# Fitting a nanobody to a DUF3224 protein

How do you hold on to a surface where charges and greasy patches sit side by side? Our target, a DUF3224 domain-containing protein from the PVC group of bacteria, offers strands and loops that mix acidic, basic and hydrophobic residues. Polar groups give up water when they are covered, so a binder has to supply suitable partners while also matching the shape.

The binder is a 126-residue nanobody. Every structure and every change in binding described here is a computed prediction, and none has been checked by measurement.

Target sequence: MRLTIEAEVTLTGVFMEKDQIILNYEGEIGKYGHVFFNHKLTPSDSQETKGSFTGFARTVLNDGGSIQGTLSGVWKRSGPNFRIHSLDDAIGIEDQNYVEITVDIITKNGSLKLFNLYEHW

Starting nanobody: DVQLVESGGGLVQAGGSLRVSCAASGRTSRIDAMGWFRQAPGKEREFVAAIMWLAGRTYYADSVKGRFTISRDSAKNTVYLQMNSLKPEDTAVYYCAAGRPVRVSWIPRPEEYEYWGQGTQVTVSS

Predicted starting complex, target first:
Amino acid sequence: MRLTIEAEVTLTGVFMEKDQIILNYEGEIGKYGHVFFNHKLTPSDSQETKGSFTGFARTVLNDGGSIQGTLSGVWKRSGPNFRIHSLDDAIGIEDQNYVEITVDIITKNGSLKLFNLYEHW
Amino acid sequence: DVQLVESGGGLVQAGGSLRVSCAASGRTSRIDAMGWFRQAPGKEREFVAAIMWLAGRTYYADSVKGRFTISRDSAKNTVYLQMNSLKPEDTAVYYCAAGRPVRVSWIPRPEEYEYWGQGTQVTVSS
């Protein structure tokens, strides 16, 4: 897999639910433009240090349209620092991506690396 | 395997307008962004404007904001740079560039663009 996009992302909200942590983000994600996305994290251990997630992404295109995507994967944290590994499916185009995110939920700053799964053309 | 052909350069008086265009041909699926750089004599090539092909997001150097507009015609794989309120400082060779930049930064780097046109001269007289 080839690194296709590297970007900064910002948390716009952190919602602490009884059984979930919801992370909401925005960022300029290369060719996809400005993207809003979320991860609904479900812990898989009693200390809530790792688990799985589902999520959704939506871009706002200049013509008012949007590209949507479904997100799923796994997460791990050390204190406020989260590592996210995501498999993303873009709806209506061919793109499918592996995405790595690191984010600090206190400073709300994160970074994203996106790899196209089929980048061999 | 991608070819870029610029057109529309020339001589114009200060305060005037000029439009340059760049048509892409060949393996255009390898293009995520197209844009313009310029180089004046004795200076480094500098970023002017770019458009992300899929999203249509546009980016401009501070020196041209409000005066230059980048646009595209997706059916023709062509980008345009409309240059208004031209100044003598805008005099340069304007190069079309295309590629798949990994990072969209405040100052896009020429190294991230794989394909380049031959350049078209824009000269602004006072």
């Amino acid at each position: 897999m080839r690194l296709t996009i590297e970007a900064e992302v910002t948390l716009t909200g952190v919602f602490m639910e009884k059984d979930q942590i919801i992370l909401n983000y925005e960022g300029e994600i290369g060719k996809y433009g400005h993207v809003f996305f979320n991860h609904k994290l479900t812990p898989s251990d009693s200390q809530e240090t790792k688990g799985s997630f589902t999520g959704f992404a939506r871009t706002v295109l200049n013509d008012g349209g949007s590209i949507q995507g479904t997100l799923s994967g796994v997460w791990k944290r050390s204190g406020p620092n989260f590592r996210i590994h995501s498999l993303d499916d873009a709806i209506g185009i061919e793109d499918q991506n592996y995405v790595e995110i690191t984010v600090d939920i206190i400073t709300k700053n994160g970074s994203l690396k996106l790899f196209n799964l089929y980048e061999h053309w | 395997d991608v070819q870029l052909v610029e057109s529309g350069g020339g001589l114009v008086q200060a305060g005037g307008s000029l439009r340059v265009s760049c048509a892409a041909s060949g393996r255009t699926s390898r293009i995520d962004a197209m844009g313009w750089f310029r180089q004046a004599p004795g200076k480094e090539r500098e970023f002017v404007a770019a458009i992300m092909w899929l999203a249509g997001r546009t980016y401009y150097a501070d020196s041209v904001k409000g005066r230059f507009t980048i646009s595209r015609d997706s059916a023709k794989n062509t980008v345009y740079l409309q240059m208004n309120s031209l100044k003598p400082e805008d005099t340069a060779v304007y190069y079309c560039a295309a590629g798949r930049p990994v990072r969209v930064s405040w100052i896009p780097r020429p190294e991230e663009y794989e394909y380049w046109g031959q350049g078209t001269q824009v000269t602004v007289s006072s």

Residues are numbered sequentially along each chain, without an antibody numbering scheme. All substitutions are in the nanobody, within its binding loops CDR1, CDR2 and CDR3, and each mutant is built on the best design so far and compared with it.

## Proline 108 to glycine

Pro108, in CDR3, has no lasting contact with the target. Is complex formation favoured or disfavoured by changing it to glycine?

Strongly favoured, the prediction says, and this mutant becomes the best design so far. Gly108 makes no lasting contact either, and the binder's Ala55 stops resting on target Tyr32, so the contacts don't explain the gain. Perhaps a freer backbone helps the loop settle.

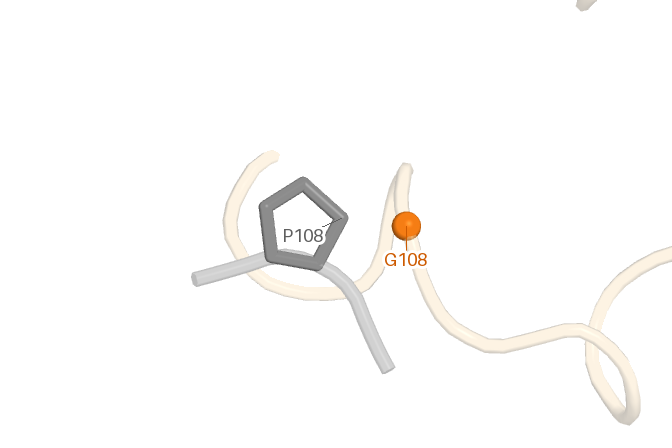
Proline 108 to glycine, with the old side chain grey and the new one orange; target residues, blue in these close-ups, are too distant to appear. These views use one predicted model apiece and draw its polar contacts as dashes; the text goes by what most predictions agree on, which may be fewer bonds.

## Glycine 56 to tyrosine, arginine 103 to leucine, valine 104 to isoleucine

In CDR2, Gly56 makes a backbone hydrogen bond with target Asn62. In CDR3, Arg103 forms salt bridges with target Glu6 and Glu8, while Val104 grazes target Glu28 and Gly30. How would a binder with all three substitutions fare?

Likely far worse, so they are dropped. Tyr56 keeps its hydrogen bond and Ile104 packs more closely, but Leu103 lies against Glu6 with no charge to offer. The binder's Ala55 also loses its backbone bond to Asn62. These polar losses plausibly outweigh the added packing.

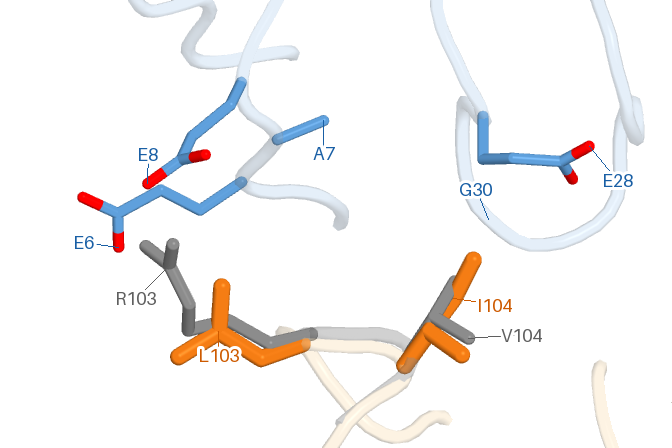
Arginine 103 to leucine and valine 104 to isoleucine, with target Glu6, Glu8, Glu28 and Gly30.

## Alanine 55 to proline

Ala55, in CDR2, hydrogen-bonds backbone to backbone with target Lys31 and Asn62. Does proline here reduce the binder's affinity?

Yes, predicted affinity falls, and alanine stays. Pro55 rests against target Lys31 and Gly33, but the backbone bonds are gone. Proline has no amide hydrogen to donate and restricts the backbone's shape, which probably spoils the pairing.

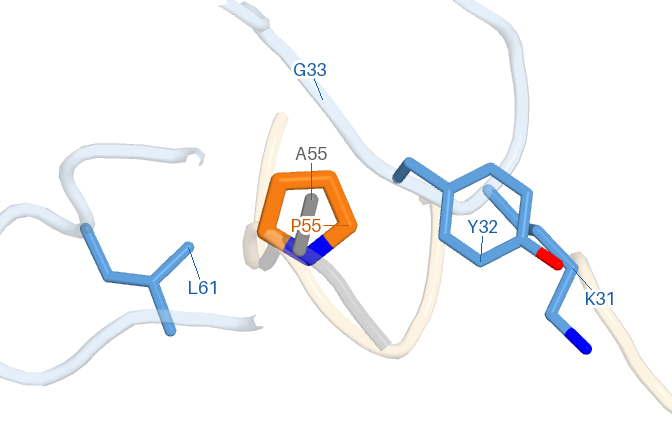
Alanine 55 to proline, with target Lys31, Tyr32 and Gly33.

## Aspartate 32 to tyrosine, glycine 56 to leucine, arginine 103 to isoleucine

The binder's Asp32, in CDR1, forms a salt bridge with target Lys31. Gly56 bonds to target Asn62, and Arg103 pairs with target Glu6 and Glu8. Would these substitutions tighten or loosen the grip?

Loosen it greatly, by prediction, and none is kept. New contacts are plentiful: the binder's Tyr32 hydrogen-bonds to target Thr4, Leu56 touches target Asp63, and binder Arg27 and Glu114 reach target Trp121 and Arg2, respectively. But the salt bridges at positions 32 and 103 vanish, and Ile103 hardly reaches Glu6. The additions apparently cannot compensate.

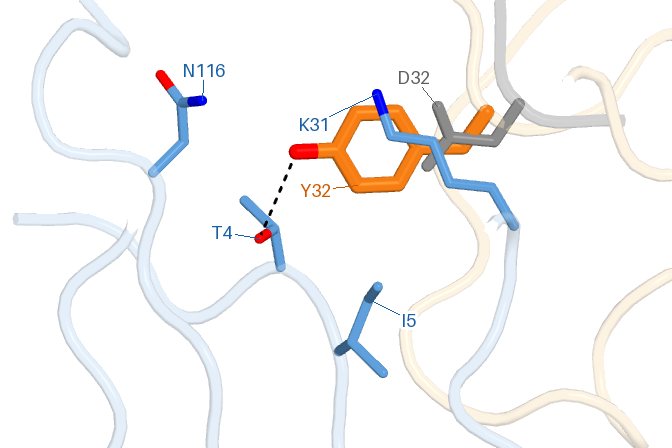
Aspartate 32 to tyrosine, with target Thr4, Ile5 and Lys31.

## Leucine 54 to phenylalanine

Leu54, in CDR2, nestles against target Lys31, Tyr32 and Ile67. Does phenylalanine favour binding or disfavour it?

It is predicted to disfavour it, so leucine remains. Phe54 keeps only the contact with Lys31. A rigid, flat ring seems to fit this spot less well than a branched aliphatic chain.

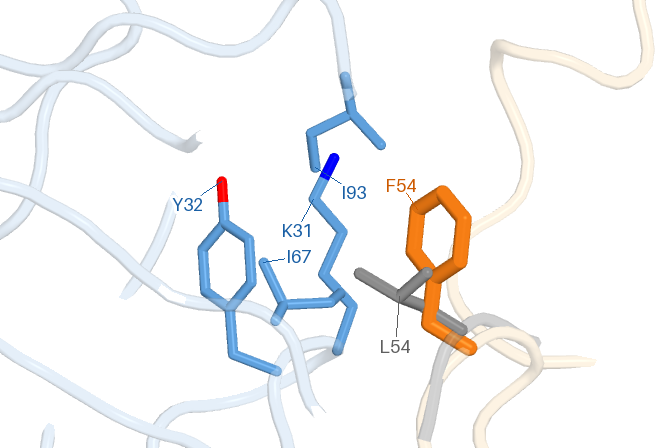
Leucine 54 to phenylalanine, with target Lys31, Tyr32, Ile67 and Ile93.

## Arginine 100 to lysine

Arg100, in CDR3, forms a salt bridge with target Glu119 but also sits near the positive target Arg2. Is complex formation favoured or disfavoured by lysine?

Neither: the prediction is about the same, and arginine is retained. Lys100 preserves the salt bridge and trades one like-charged neighbour for another, target Lys31. The electrostatic balance probably changes little.

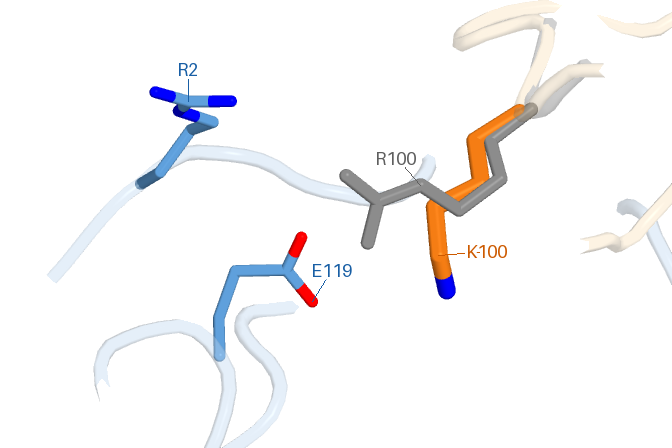
Arginine 100 to lysine, with target Arg2 and Glu119.

## Aspartate 32 to alanine, methionine 52 to asparagine, glycine 108 to serine

Asp32 pairs with target Lys31, Met52 in CDR2 lies across target Gly30 and Lys31, and Gly108 has no stable contact. Were the binder to carry these substitutions, how would it do?

Far worse is the prediction, and the mutant is set aside. Ala32 still touches Lys31 but loses the salt bridge. Asn52 swaps packing on Gly30 for a hydrogen bond to its backbone. Ser108 makes no steady contact, though it may undo the benefit of glycine. Any of the three could contribute.

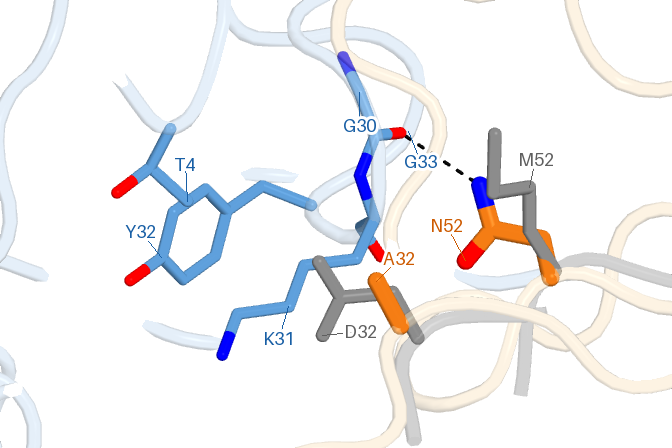
Methionine 52 to asparagine and aspartate 32 to alanine, with target Thr4, Gly30 and Lys31.

## Arginine 57 to serine, arginine 103 to leucine, valine 104 to threonine

Arg57, in CDR2, forms a salt bridge with target Glu28. Arg103 pairs with target Glu6 and Glu8, and Val104 brushes target Glu28 and Gly30. Does this combination reduce affinity?

Yes, predicted affinity drops sharply, and nothing carries forward. Ser57 only skims target Asn62, Thr104 only skims Gly30, and Leu103 touches Glu6 without balancing its charge. The likely trouble is that both arginines' salt bridges go with little to replace them.

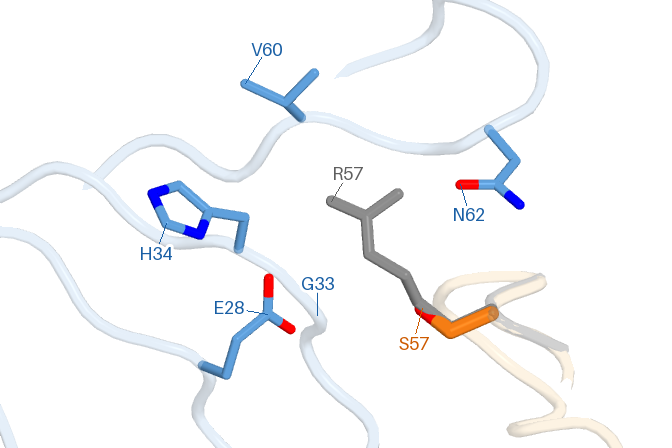
Arginine 57 to serine, with target Glu28, His34, Val60 and Asn62.

## Aspartate 32 to glutamate, alanine 55 to tryptophan, arginine 103 to asparagine

Asp32 pairs with target Lys31, Ala55 bonds to the backbone of target Lys31 and Asn62, and Arg103 engages target Glu6 and Glu8. Would replacing them tighten or loosen the hold?

The modelled hold is much looser, and the mutant is discarded. No reliable bound arrangement emerges, so there are no new contacts to interpret. Tryptophan may crowd a close backbone pairing, and asparagine lacks arginine's charge, but both explanations are guesses.

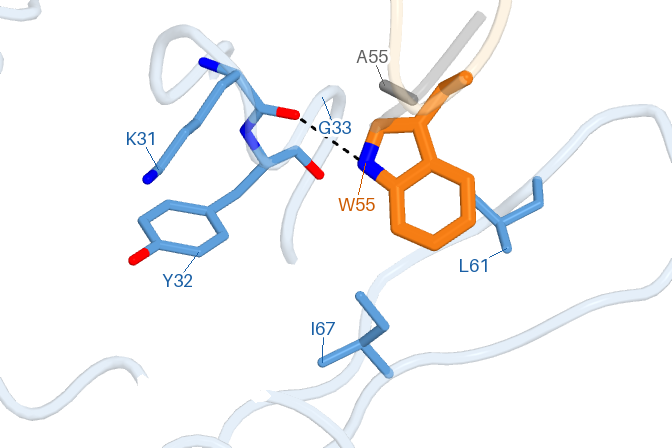
Alanine 55 to tryptophan, with target Lys31, Tyr32, Gly33 and Leu61.

## Tyrosine 59 to lysine

In the best design so far, Tyr59 in CDR2 just reaches target Glu28. Does lysine favour binding or disfavour it?

Predicted binding is weaker, so tyrosine stays. Lys59 finds no steady partner, although the binder's Val104 now packs against target Gly30. The contacts explain little here, but they show that placing a positive charge near a glutamate does not guarantee a salt bridge.

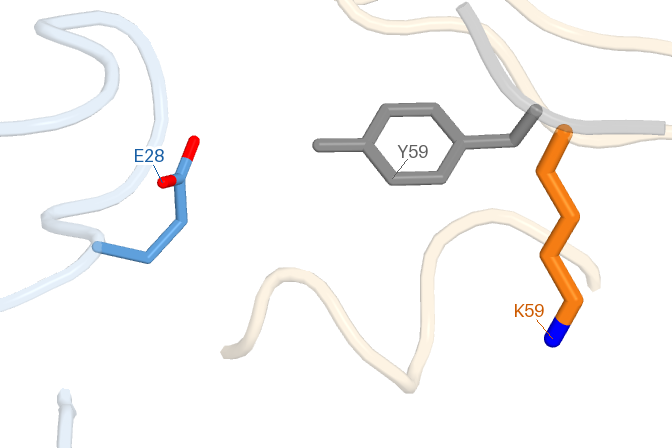
Tyrosine 59 to lysine, with target Glu28.

## Arginine 103 to tyrosine

Arg103 lies along target Glu6 and forms salt bridges with it and with target Glu8. Is complex formation favoured or disfavoured by tyrosine alone?

Heavily disfavoured in the model, and arginine is kept. Tyr103 packs against Glu6 and hydrogen-bonds to it, but the salt bridges are lost. With the position isolated, it appears that a neutral hydrogen bond is a poor replacement for positive charge on this acidic strand.

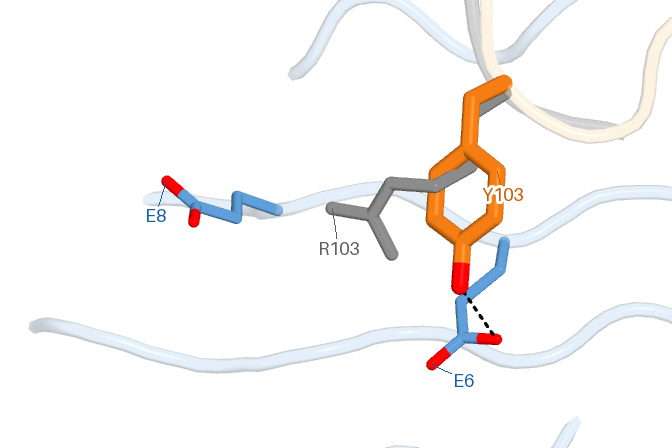
Arginine 103 to tyrosine, with target Glu6 and Glu8.

## Valine 102 to leucine

Val102, in CDR3, sits against the target strand from Leu3 to Glu6 and hydrogen-bonds backbone to backbone with Glu6. How would the binder fare with leucine?

Better, according to the prediction, making this the best design so far. Leu102 touches the same residues and keeps the backbone bond, so its extra carbon may simply fill the space more snugly. The gain comes even though the binder's Asp32 loses its salt bridge with target Lys31.

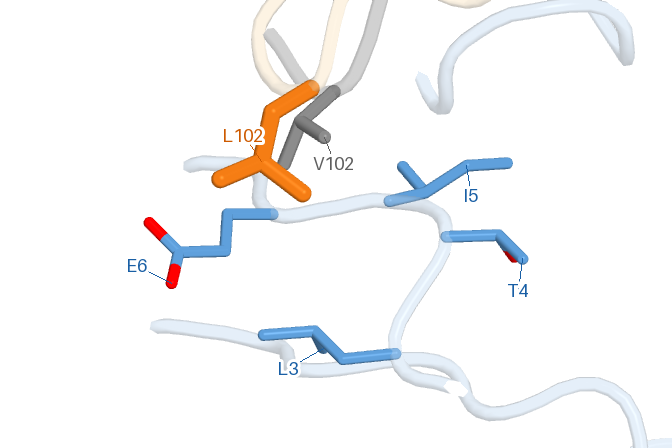
Valine 102 to leucine, with target Leu3, Thr4, Ile5 and Glu6.

## Tryptophan 53 to threonine, leucine 54 to isoleucine, arginine 57 to tyrosine

In CDR2, Trp53 has no persistent contact, Leu54 rests on target Lys31, Tyr32 and Ile67, and Arg57 pairs with target Glu28. Do these substitutions reduce affinity?

No, they raise predicted affinity, and all three enter the best design so far. Tyr57 gives up the salt bridge but packs against target Glu28, Gly33, His34 and the loop from Val60 to Asn62, hydrogen-bonding to the backbone of His34 and Val60. Thr53 grazes Lys31, Ile54 loses touch with Ile67, and the binder's Asp32 regains its salt bridge. Tyrosine's broad footprint is a tempting explanation, but no mutant tests it alone.

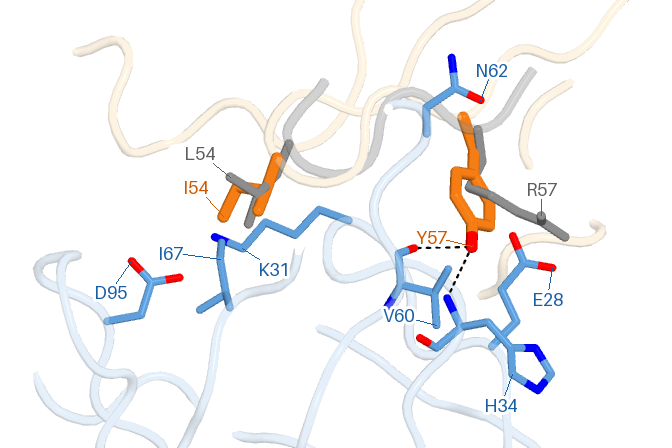
Arginine 57 to tyrosine and leucine 54 to isoleucine, with target Glu28, Lys31, His34, Val60, Asn62 and Ile67.

## Arginine 103 to asparagine

Arg103 now packs and pairs with target Glu6 only. Would asparagine tighten or loosen the grip?

It is expected to loosen it, so arginine remains. Asn103 hydrogen-bonds to the backbone of Glu6 but loses the packing and the salt bridge. As with the other neutral replacements here, the missing charge is the likely cost.

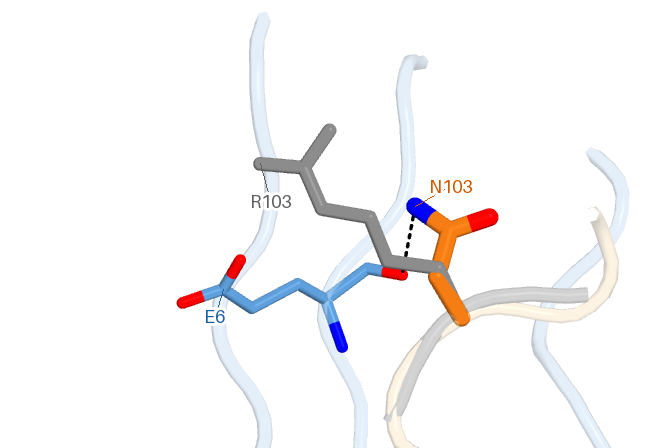
Arginine 103 to asparagine, with target Glu6.

## Arginine 30 to lysine, alanine 55 to glycine, leucine 102 to serine

The binder's Arg30, in CDR1, now forms a salt bridge with target Glu119. Ala55 makes its backbone bonds and again touches target Tyr32, while Leu102 covers target Leu3 to Glu6. Does this trio favour binding or disfavour it?

It strongly disfavours predicted binding and is not kept. Gly55 and Ser102 retain their backbone bonds but lose their packing, Lys30 has no steady partner, and the binder's Tyr57 slips away from target Glu28 and His34. The blame cannot be divided, but backbone bonds alone seem insufficient.

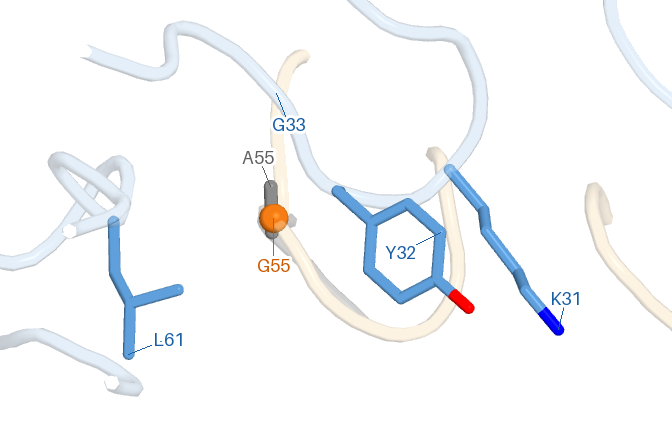
Alanine 55 to glycine, with target Lys31, Tyr32, Gly33 and Leu61.

## What this target wants

The best design overall carries Thr53, Ile54, Tyr57, Leu102 and Gly108. It is predicted to bind far better than the starting nanobody, with a confidently modelled interface.

Final nanobody: DVQLVESGGGLVQAGGSLRVSCAASGRTSRIDAMGWFRQAPGKEREFVAAIMTIAGYTYYADSVKGRFTISRDSAKNTVYLQMNSLKPEDTAVYYCAAGRPLRVSWIGRPEEYEYWGQGTQVTVSS

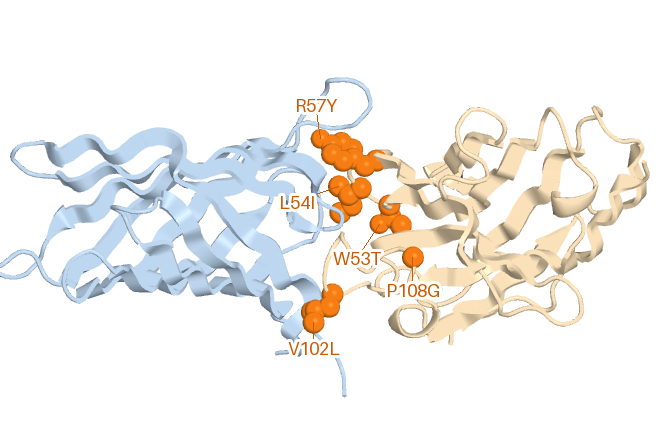
The final complex, with the target pale blue, the binder pale orange and the side chains that differ from the start as orange spheres.

In CDR3, the predictions favour leucine at 102, packed and backbone-bonded to the target's Leu3–Glu6 strand, beside arginine at 103 to pair with Glu6. Position 100 accepts arginine or lysine opposite target Glu119. Glycine at 108 is favoured despite making no steady contact.

In CDR2, they favour alanine at 55, backbone-bonded to target Lys31 and Asn62, and a branched aliphatic residue at 54 against target Lys31 and Tyr32. Tyr59 is preferred to lysine near target Glu28. Tyr57, spread between target His34 and Val60, looks well suited, though it was tested only alongside other substitutions. The same caution applies to keeping the binder's Met52 and Gly56, and its CDR1 salt bridges from Arg30 to target Glu119 and Asp32 to target Lys31.

The predictions argue against a neutral residue at 103, proline at 55, phenylalanine at 54 and lysine at 59. They also warn against judging a design by added contacts, which can come at the expense of charge pairs and backbone bonds already in place.